Biochemist: The target is a DUF6934 family protein from Chitinophagaceae.

Its sequence: MSNLYHRYDITETSDEVSTNFLFFSKGGNEEEEVPKIIQFTYIRDYKNTPVYNLGFGDFDMNTGFINDEAMSDNGDVYRVFNTVLSTVPFFFEKYPNAALLVRGSDGRTEYEFNCKQNCKRKCIDLCHNFNRRMRLYCNYVSRKHGLLRVDYQFLGGYANDIGWFDFTEFDPGSLYECIIVSGKSLNLIYEAR

The starting minibinder, 84 residues long: SEEKKQKIKKTLRRALKGLPDVTPSQAFIILVVASVYIRLSKGDKELHSLYIQFFEARYEKNKGLFTEEEKEELLGLYREAVNA

This is the structural model for those sequences.
């Protein structure tokens, strides 16, 4: 009913370079709980603003690493997505003057190439699994743009040839390779638009 | 499945022979995850015992990395999982 998109409970832990949130994705049979991690990690300064990456994926208990290339889920994609979204306010409480870079591994050119090499489906134009996470992120920001713009600003980005992104103001309805979100007081784009 | 359970048991036995080094945050998360699997494995005595051994070995290796509050939280999760 109204709780179809309810979020999972999260456990927070941090070290010097990352803030992590753990939850368990519970499919219909509750016996299979998949540990998932949301990790915010500093990656660089950009226009005098520290930028953190939002990493997300399955947690490997044996290695302690995150696998962000997983394609399957427990059929709870929107509950998982809502859980990921719920961590963003905690990030900005901790790092109010930072920007957050959001991208899925499945939306990068490298991922598209690897997906086509290993894809069992006949993908003529685009890999069937390409941009799945970024489509969720972009659609959410587009749908809630008027509300989110009260507290945040959004830039959409496409990979460039020097290993970063070219950003523009987020245009609702567009699909981007990444999104930067920050508080409204930060200026991450020159007023060339 | 029984095939999946045997695979997990083999992996746990191997891990108990040598736990890799991890960061403090990774260690904490590993132990929280292990506590959940202790609870979920009660239906298979061998698997349950292996998860308990895994938690204890990982905790012993990494407990020097945790604050007192973190130790209290992890040991509380452990006790709840074992006694549930």
């Amino acid at each position: 009913m109204s709780n179809l998109y309810h979020r999972y409970d999260i456990t927070e832990t941090s070290d010097e370079v990352s803030t992590n949130f753990l939850f368990f994705s519970k499919g219909g049979n509750e016996e299979e709980e998949v540990p998932k991690i949301i990790q915010f990690t500093y990656i660089r300064d950009y226009k005098n603003t520290p930028v953190y990456n939002l990493g997300f994926g399955d947690f490997d208990m044996n290695t302690g690493f995150i696998n962000d290339e997983a394609m399957s889920d427990n059929g709870d994609v929107y509950r998982v997505f809502n859980t990921v979204l719920s961590t963003v306010p905690f990030f900005f409480e901790k790092y109010p003057n930072a920007a957050l870079l959001v991208r899925g591994s499945d939306g990068r050119t490298e991922y598209e190439f690897n997906c086509k090499q290993n894809c069992k489906r006949k993908c003529i134009d685009l890999c069937h699994n390409f941009n799945r996470r970024m489509r969720l992120y972009c659609n959410y920001v587009s749908r809630k743009h008027g509300l989110l713009r009260v507290d945040y600003q959004f830039l959409g980005g496409y990979a460039n040839d020097i290993g970063w992104f070219d950003f523009t103001e987020f245009d609702p309805g567009s699909l981007y390779e990444c999104i930067i979100v920050s508080g409204k007081s930060l200026n991450l784009i020159y007023e060339a638009r | 499945s029984e095939e999946k359970k045997q695979k997990i048991k083999k992996t746990l036995r191997r891990a108990l022979k040598g736990l890799p080094d991890v960061t403090p945050s990774q260690a904490f998360i590993i132990l929280v995850v292990a506590s959940v699997y202790i609870r979920l494995s009660k239906g298979d005595k061998e698997l349950h015992s292996l998860y308990i051994q895994f938690f204890e070995a990982r905790y012993e290796k990494n407990k020097g990395l945790f604050t007192e509050e973190e130790k209290e939280e992890l040991l509380g999760l452990y006790r709840e999982a074992v006694n549930a």

What is the site like?

Structural biologist: All structures and binding effects here are computed, not measured. The target's strands present hydrophobic Leu22, Phe24, Pro35, Ile37 and Phe59, with Met61 in a nearby loop and acidic Asp15, Glu32 and Glu33 around them. The binder lays helix 2 across this surface.

Biochemist: Characterise the binding outcome of Gln26→Phe, Ile29→Leu and Val33→Ile together.

Structural biologist: Binding is predicted to be greatly impaired, so the starting design remains the current lead. Originally, binder Gln26 hydrogen-bonds to the target's Gly64 backbone, while Ile29 and Val33, also in helix 2, cover the hydrophobic patch. This candidate cannot be placed reliably, so its contacts offer no explanation.

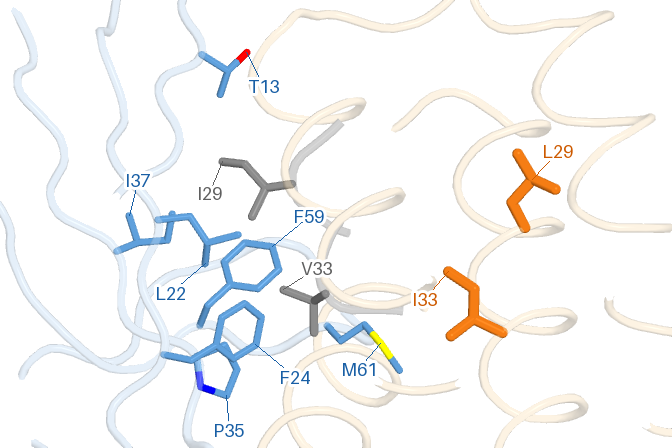
Val33→Ile and Ile29→Leu overlaid on the earlier pose near target Leu22, Phe24 and Phe59, with old side chains gray, new ones orange and target residues blue. Here and below, any dashes link polar atoms that lie close in one sampled model; only those that persist from model to model count as bonds in the text.

Biochemist: I'm worried Ile29→Leu alone might wreck binding. Should I be?

Structural biologist: No, it is predicted to enhance it, and this becomes the current lead. Leucine keeps target Thr13, Leu22 and Phe59 while giving up Asn20 and Ile37. Its shape or greater helix preference may outweigh those losses.

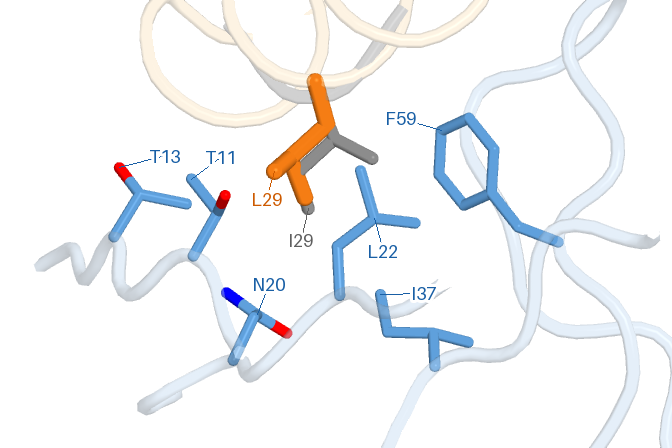
Ile29→Leu among target Thr13, Asn20, Leu22, Ile37 and Phe59.

Biochemist: So if I introduce Leu12→Tyr and Val33→Ile, does binding go down?

Structural biologist: Yes, predicted binding drops, so neither is kept. Position 12, in helix 1, only grazes target Met61 either way, and Ile33 retains valine's partners. Elsewhere, binder Arg39 loses a salt bridge to target Glu33, and binder Tyr51 leaves Met61. Added bulk may shift the helices, but either substitution could be responsible.

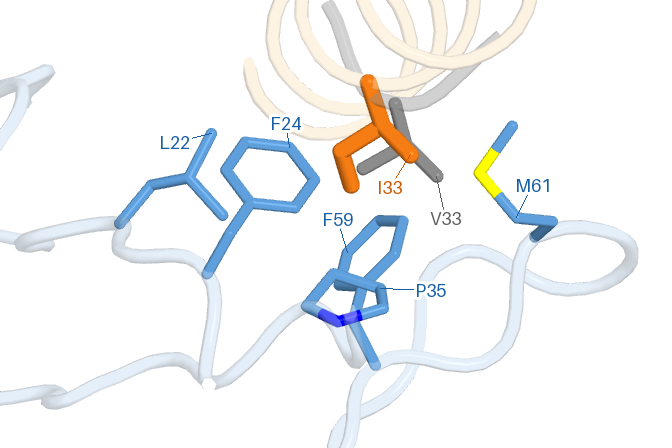
Val33→Ile against target Leu22, Phe24, Pro35, Phe59 and Met61.

Biochemist: Is the candidate with Ala15→Trp, Thr23→Arg and Val36→Arg stronger or weaker than the current lead?

Structural biologist: Stronger, by prediction, and all three carry forward. Trp15 reaches from helix 1 to target Met61 and Asn62, where alanine had no stable contact. In the binder's loop, Thr23 only brushed target Asp15; arginine forms a salt bridge with it, rests against Val17 and hydrogen-bonds to Ser18. Arg36, in helix 2, keeps target Phe24 and takes over the Glu33 salt bridge from binder Arg39. Positive charge plausibly suits these acidic edges, though no substitution earns sole credit.

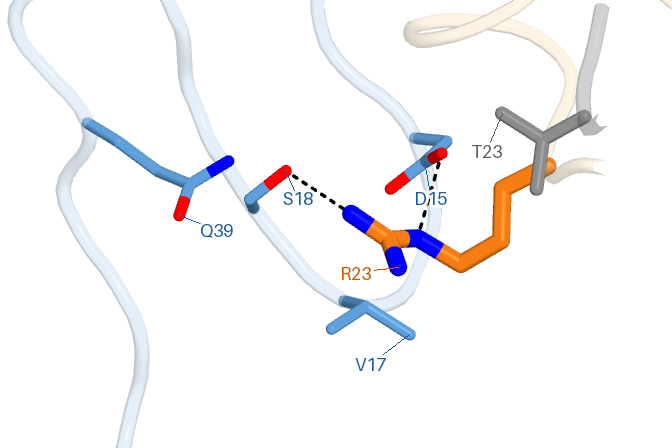
Thr23→Arg beside target Asp15, Val17 and Ser18.

Biochemist: Characterise the outcome of Tyr37→Phe with Asn62→Tyr.

Structural biologist: Improved binding is predicted, making this the current lead. In helix 2, Tyr37 lay against target Met61; phenylalanine also reaches Pro35, a nonpolar setting that may suit a ring without a hydroxyl. Binder position 62, in helix 3, has no lasting target contact either way. Binder Arg58 also gains hydrogen bonding to the target's own Asn62, so the benefit could be partly indirect.

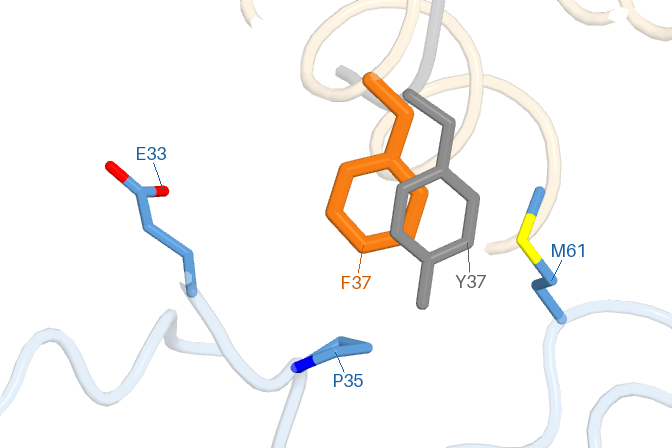
Tyr37→Phe near target Glu33, Pro35 and Met61.

Biochemist: Should I worry about combining Ile8→Ala, Arg23→Thr and Arg36→Val?

Structural biologist: Yes, binding is predicted to worsen, and the current lead stands. Thr23 surrenders arginine's hold on target Asp15, Val17 and Ser18, and nearby binder Ser25 loses hydrogen bonds. Val36 keeps target Phe24 but cannot pair with Glu33. The lost polar contacts are a likely cause, though position 8, in helix 1 and outside the interface, might affect folding.

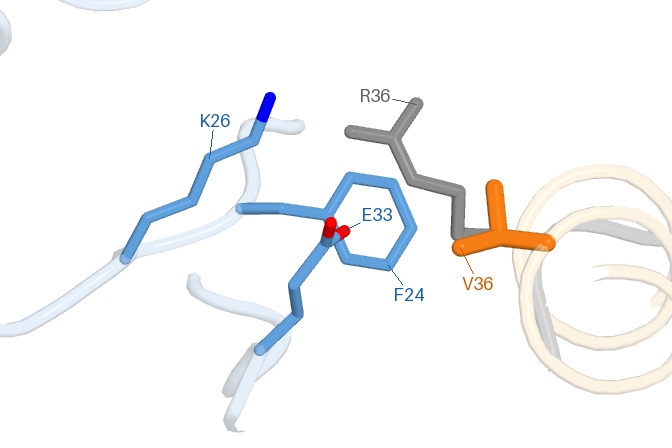
Arg36→Val beside target Phe24, Lys26 and Glu33.

Biochemist: If I introduce Leu29→Met, Arg36→Val and Phe37→Tyr, does binding go down?

Structural biologist: No, predicted binding holds about steady, and none is adopted. Val36 loses the bridge to target Glu33 but also removes a positive charge near target Lys26. Met29 adds target Ile37, and Tyr37 hydrogen-bonds to the Glu33 backbone while leaving Pro35. Gains and losses may cancel.

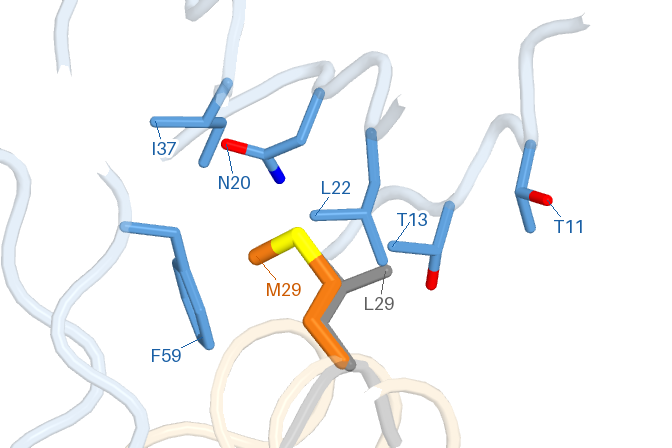
Leu29→Met among target Thr13, Leu22, Ile37 and Phe59.

Biochemist: Is the Phe28→Tyr candidate a stronger or weaker binder?

Structural biologist: Neither; it is modelled about on par with the current lead, which stays. This helix 2 ring goes from resting on target Thr13 to skimming it, and the hydroxyl finds no evident partner.

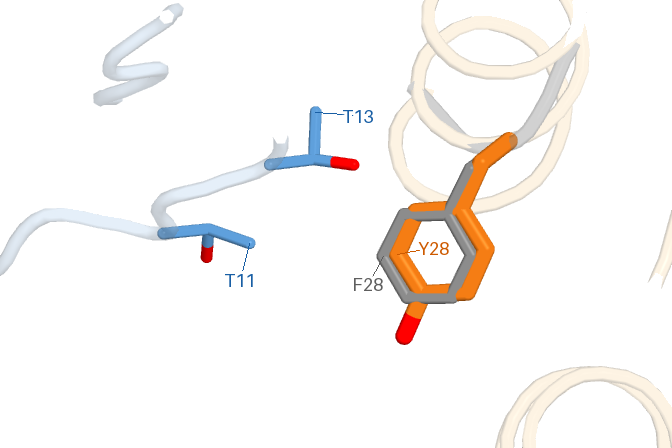
Phe28→Tyr near target Thr11 and Thr13.

Biochemist: How would you characterise Arg36→Glu with Leu40→Tyr?

Structural biologist: Impaired binding is predicted, so both are dropped. Glu36 still touches target Phe24, but puts a like charge beside Glu33 in place of the salt bridge. Further along helix 2, Tyr40 keeps leucine's contact with Glu33 and hydrogen-bonds to the target backbone at Glu31 and Glu32. Repulsion may outweigh those bonds, though the effects aren't separated.

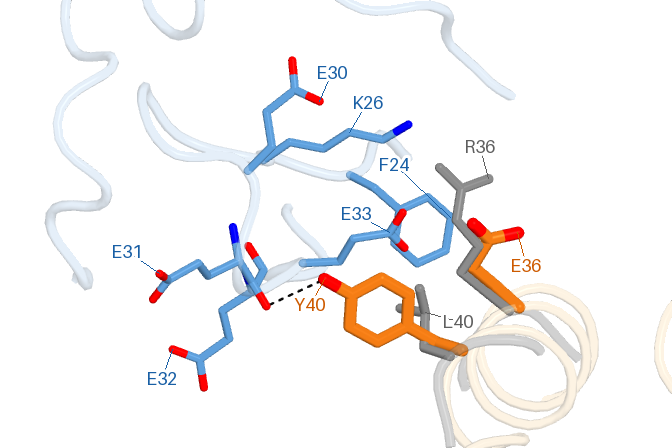
Leu40→Tyr and Arg36→Glu near target Phe24, Glu31, Glu32 and Glu33.

Biochemist: I'm worried about Val22→Leu with Val33→Leu. Should I be?

Structural biologist: Yes, binding is predicted to worsen sharply, and neither is kept. Binder loop position 22 settles more fully against target Thr63, but Leu33 loses target Leu22. Binder Phe37 and Leu40 also come away from target Pro35 and Glu33, respectively. Perhaps a larger residue at 33 props that end of the helix off the surface.

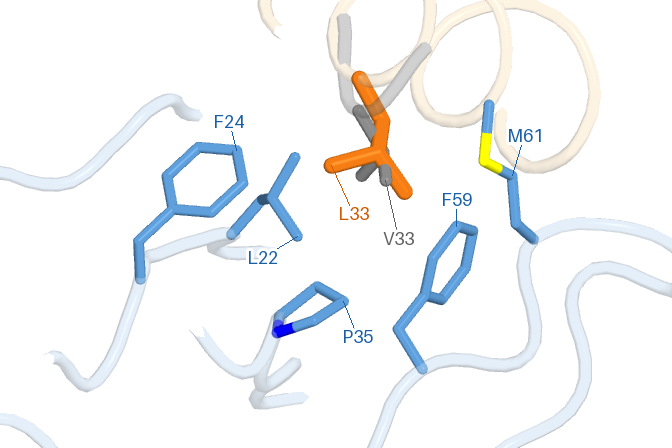
Val33→Leu among target Leu22, Phe24, Pro35, Phe59 and Met61.

Biochemist: So if I introduce Lys4→Glu, does binding go down?

Structural biologist: No, it is expected to hold roughly steady, and Lys4 stays. A salt bridge from helix 1 to target Glu32 gives way to neighbouring negative charges. That seems to matter little, perhaps because water screens this peripheral pair.

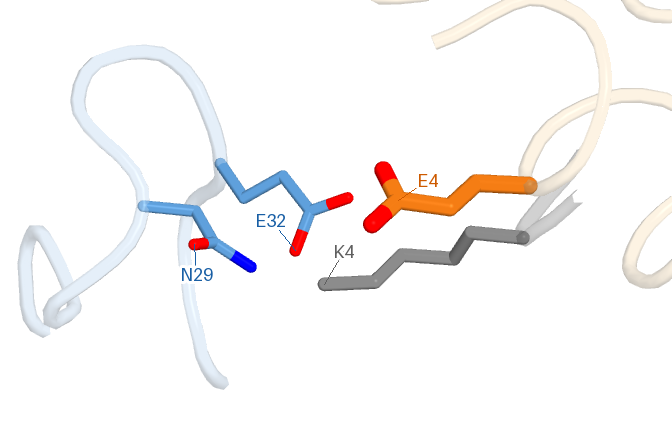
Lys4→Glu near target Asn29 and Glu32.

Biochemist: Is the candidate with Arg23→Phe, Phe28→Tyr and Leu29→Met stronger or weaker than the current lead?

Structural biologist: Weaker, by prediction, so it is set aside. Phe23 loses all of arginine's contacts. Tyr28 still meets target Thr13, while Met29 trades Thr13 for Ile37. Since those two substitutions appeared in roughly neutral candidates, losing Arg23 is the likeliest cause.

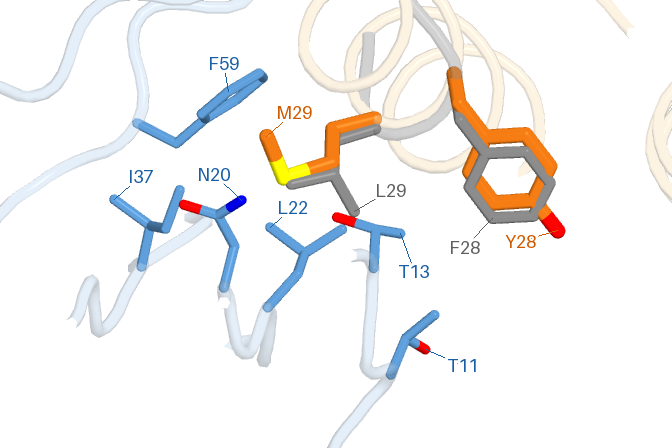
Leu29→Met and Phe28→Tyr near target Thr13, Leu22, Ile37 and Phe59.

Biochemist: Characterise the outcome of Arg23→Phe with Val32→Thr.

Structural biologist: Predicted binding is severely impaired, and the current lead stands. Phe23 merely brushes target Asp15, without the salt bridge, and binder Ser25 loses some hydrogen bonding. Thr32, in helix 2, still contacts target Leu22, but bringing a hydroxyl to that nonpolar surface may add to the cost.

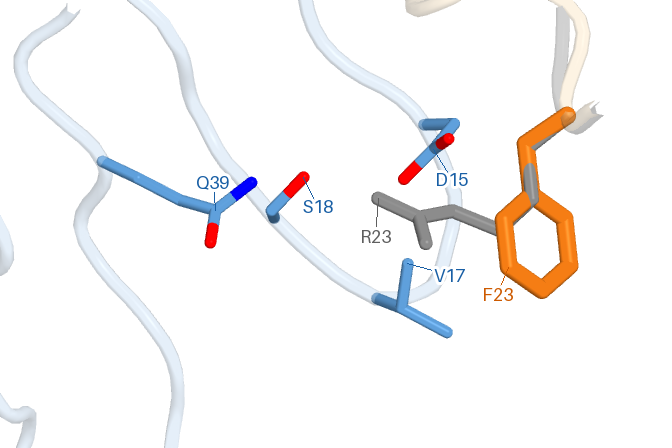
Arg23→Phe beside target Asp15, Val17 and Ser18.

Biochemist: Should I worry that Ala34→Pro might wreck binding?

Structural biologist: Yes, a large loss is predicted, so alanine stays. Proline touches target Met61 more fully than alanine did, but lacks the amide hydrogen needed in mid-helix. It probably distorts helix 2, consistent with binder Ser25 losing its backbone hydrogen bond to target Asp15.

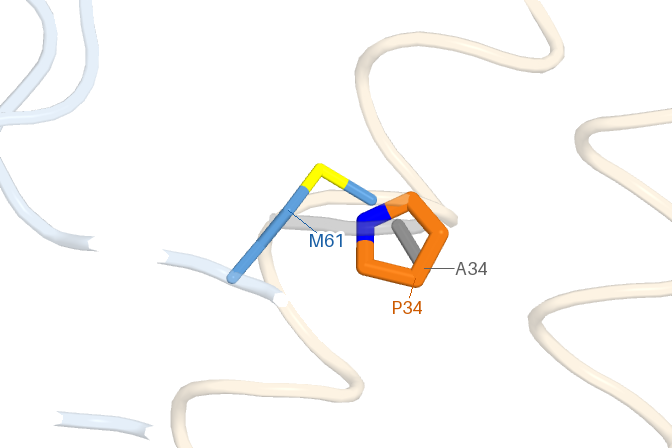
Ala34→Pro next to target Met61.

Biochemist: If I introduce Pro24→Lys, does binding go down?

Structural biologist: No, computed binding is about the same, and the current lead is retained. At the start of helix 2, either residue only grazes target Asp15, and lysine forms no salt bridge.

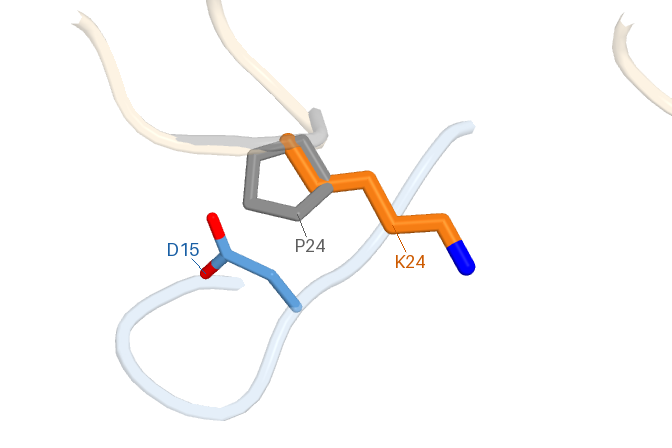
Pro24→Lys near target Asp15.

Biochemist: Is the Arg58→Ala candidate stronger or weaker?

Structural biologist: Weaker in the predictions, so arginine stays. From helix 3 it hydrogen-bonds to both the backbone and side chain of target Asn62, which alanine cannot do. Binder Ile30 also loses target Met61, suggesting that Arg58 helps hold this target loop close.

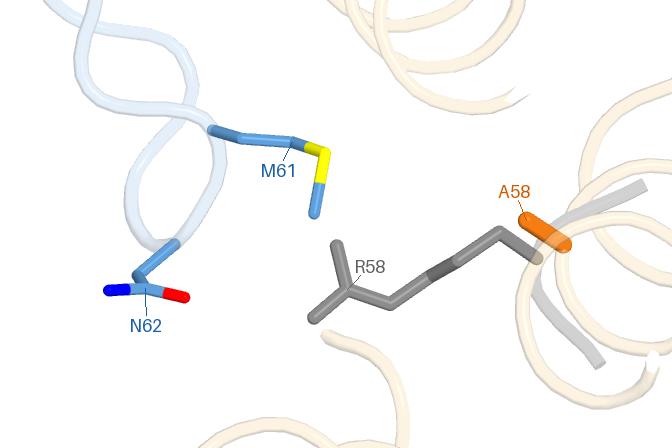
Arg58→Ala beside target Met61 and Asn62.

Biochemist: Characterise the binding outcome of Leu29→Gln.

Structural biologist: Impaired binding is predicted, so leucine stays. Glutamine hydrogen-bonds to target Thr13 and keeps Phe59, but loses Asn20 and Leu22. The new bond apparently cannot repay the lost packing.

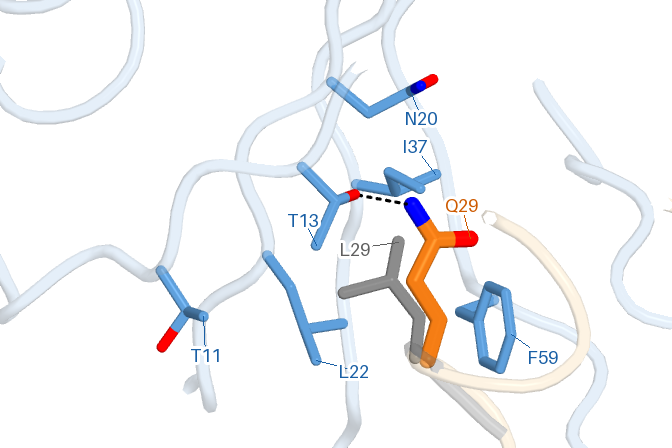
Leu29→Gln among target Thr13, Asn20, Leu22 and Phe59.

Biochemist: Which design comes out best overall?

Structural biologist: The one carrying Ala15→Trp, Thr23→Arg, Ile29→Leu, Val36→Arg, Tyr37→Phe and Asn62→Tyr. It is predicted to bind far better than the start, with a confidently modelled interface.

Its sequence: SEEKKQKIKKTLRRWLKGLPDVRPSQAFLILVVASRFIRLSKGDKELHSLYIQFFEARYEKYKGLFTEEEKEELLGLYREAVNA

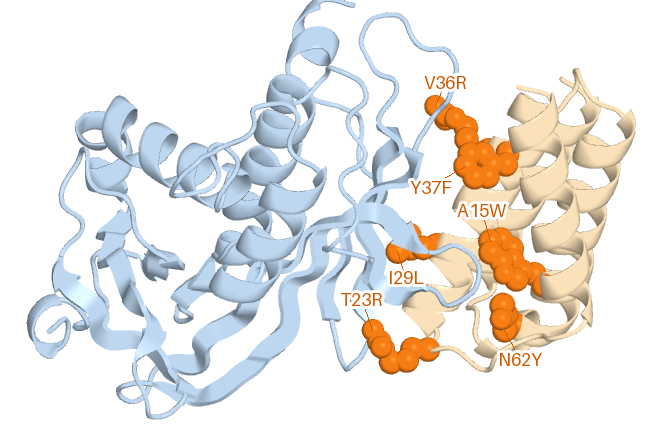
The final complex, with the target pale blue, the binder pale orange and side chains that differ from the start as orange spheres.

Biochemist: What does this target want from a binder?

Structural biologist: The predictions favor an unbroken helix 2 laying nonpolar Leu29, Ile30, Val32, Val33 and Phe37 over the target's Leu22, Phe24, Pro35, Phe59 and Met61. Around that core, they favor binder Arg23 and Ser25 engaging target Asp15, and binder Arg58 hydrogen-bonding to target Asn62. Binder Trp15 and Arg36 fit too, although their benefits aren't isolated and Arg36 appears replaceable in some combinations. Binder positions 4, 24 and 28 tolerate the substitutions tried.

They disfavor proline at binder position 34, glutamine at 29 and alanine at 58. Judging only from combined substitutions, they also argue against enlarging Val33, making Val32 polar, removing Arg23 or placing an acid at 36 beside target Glu33.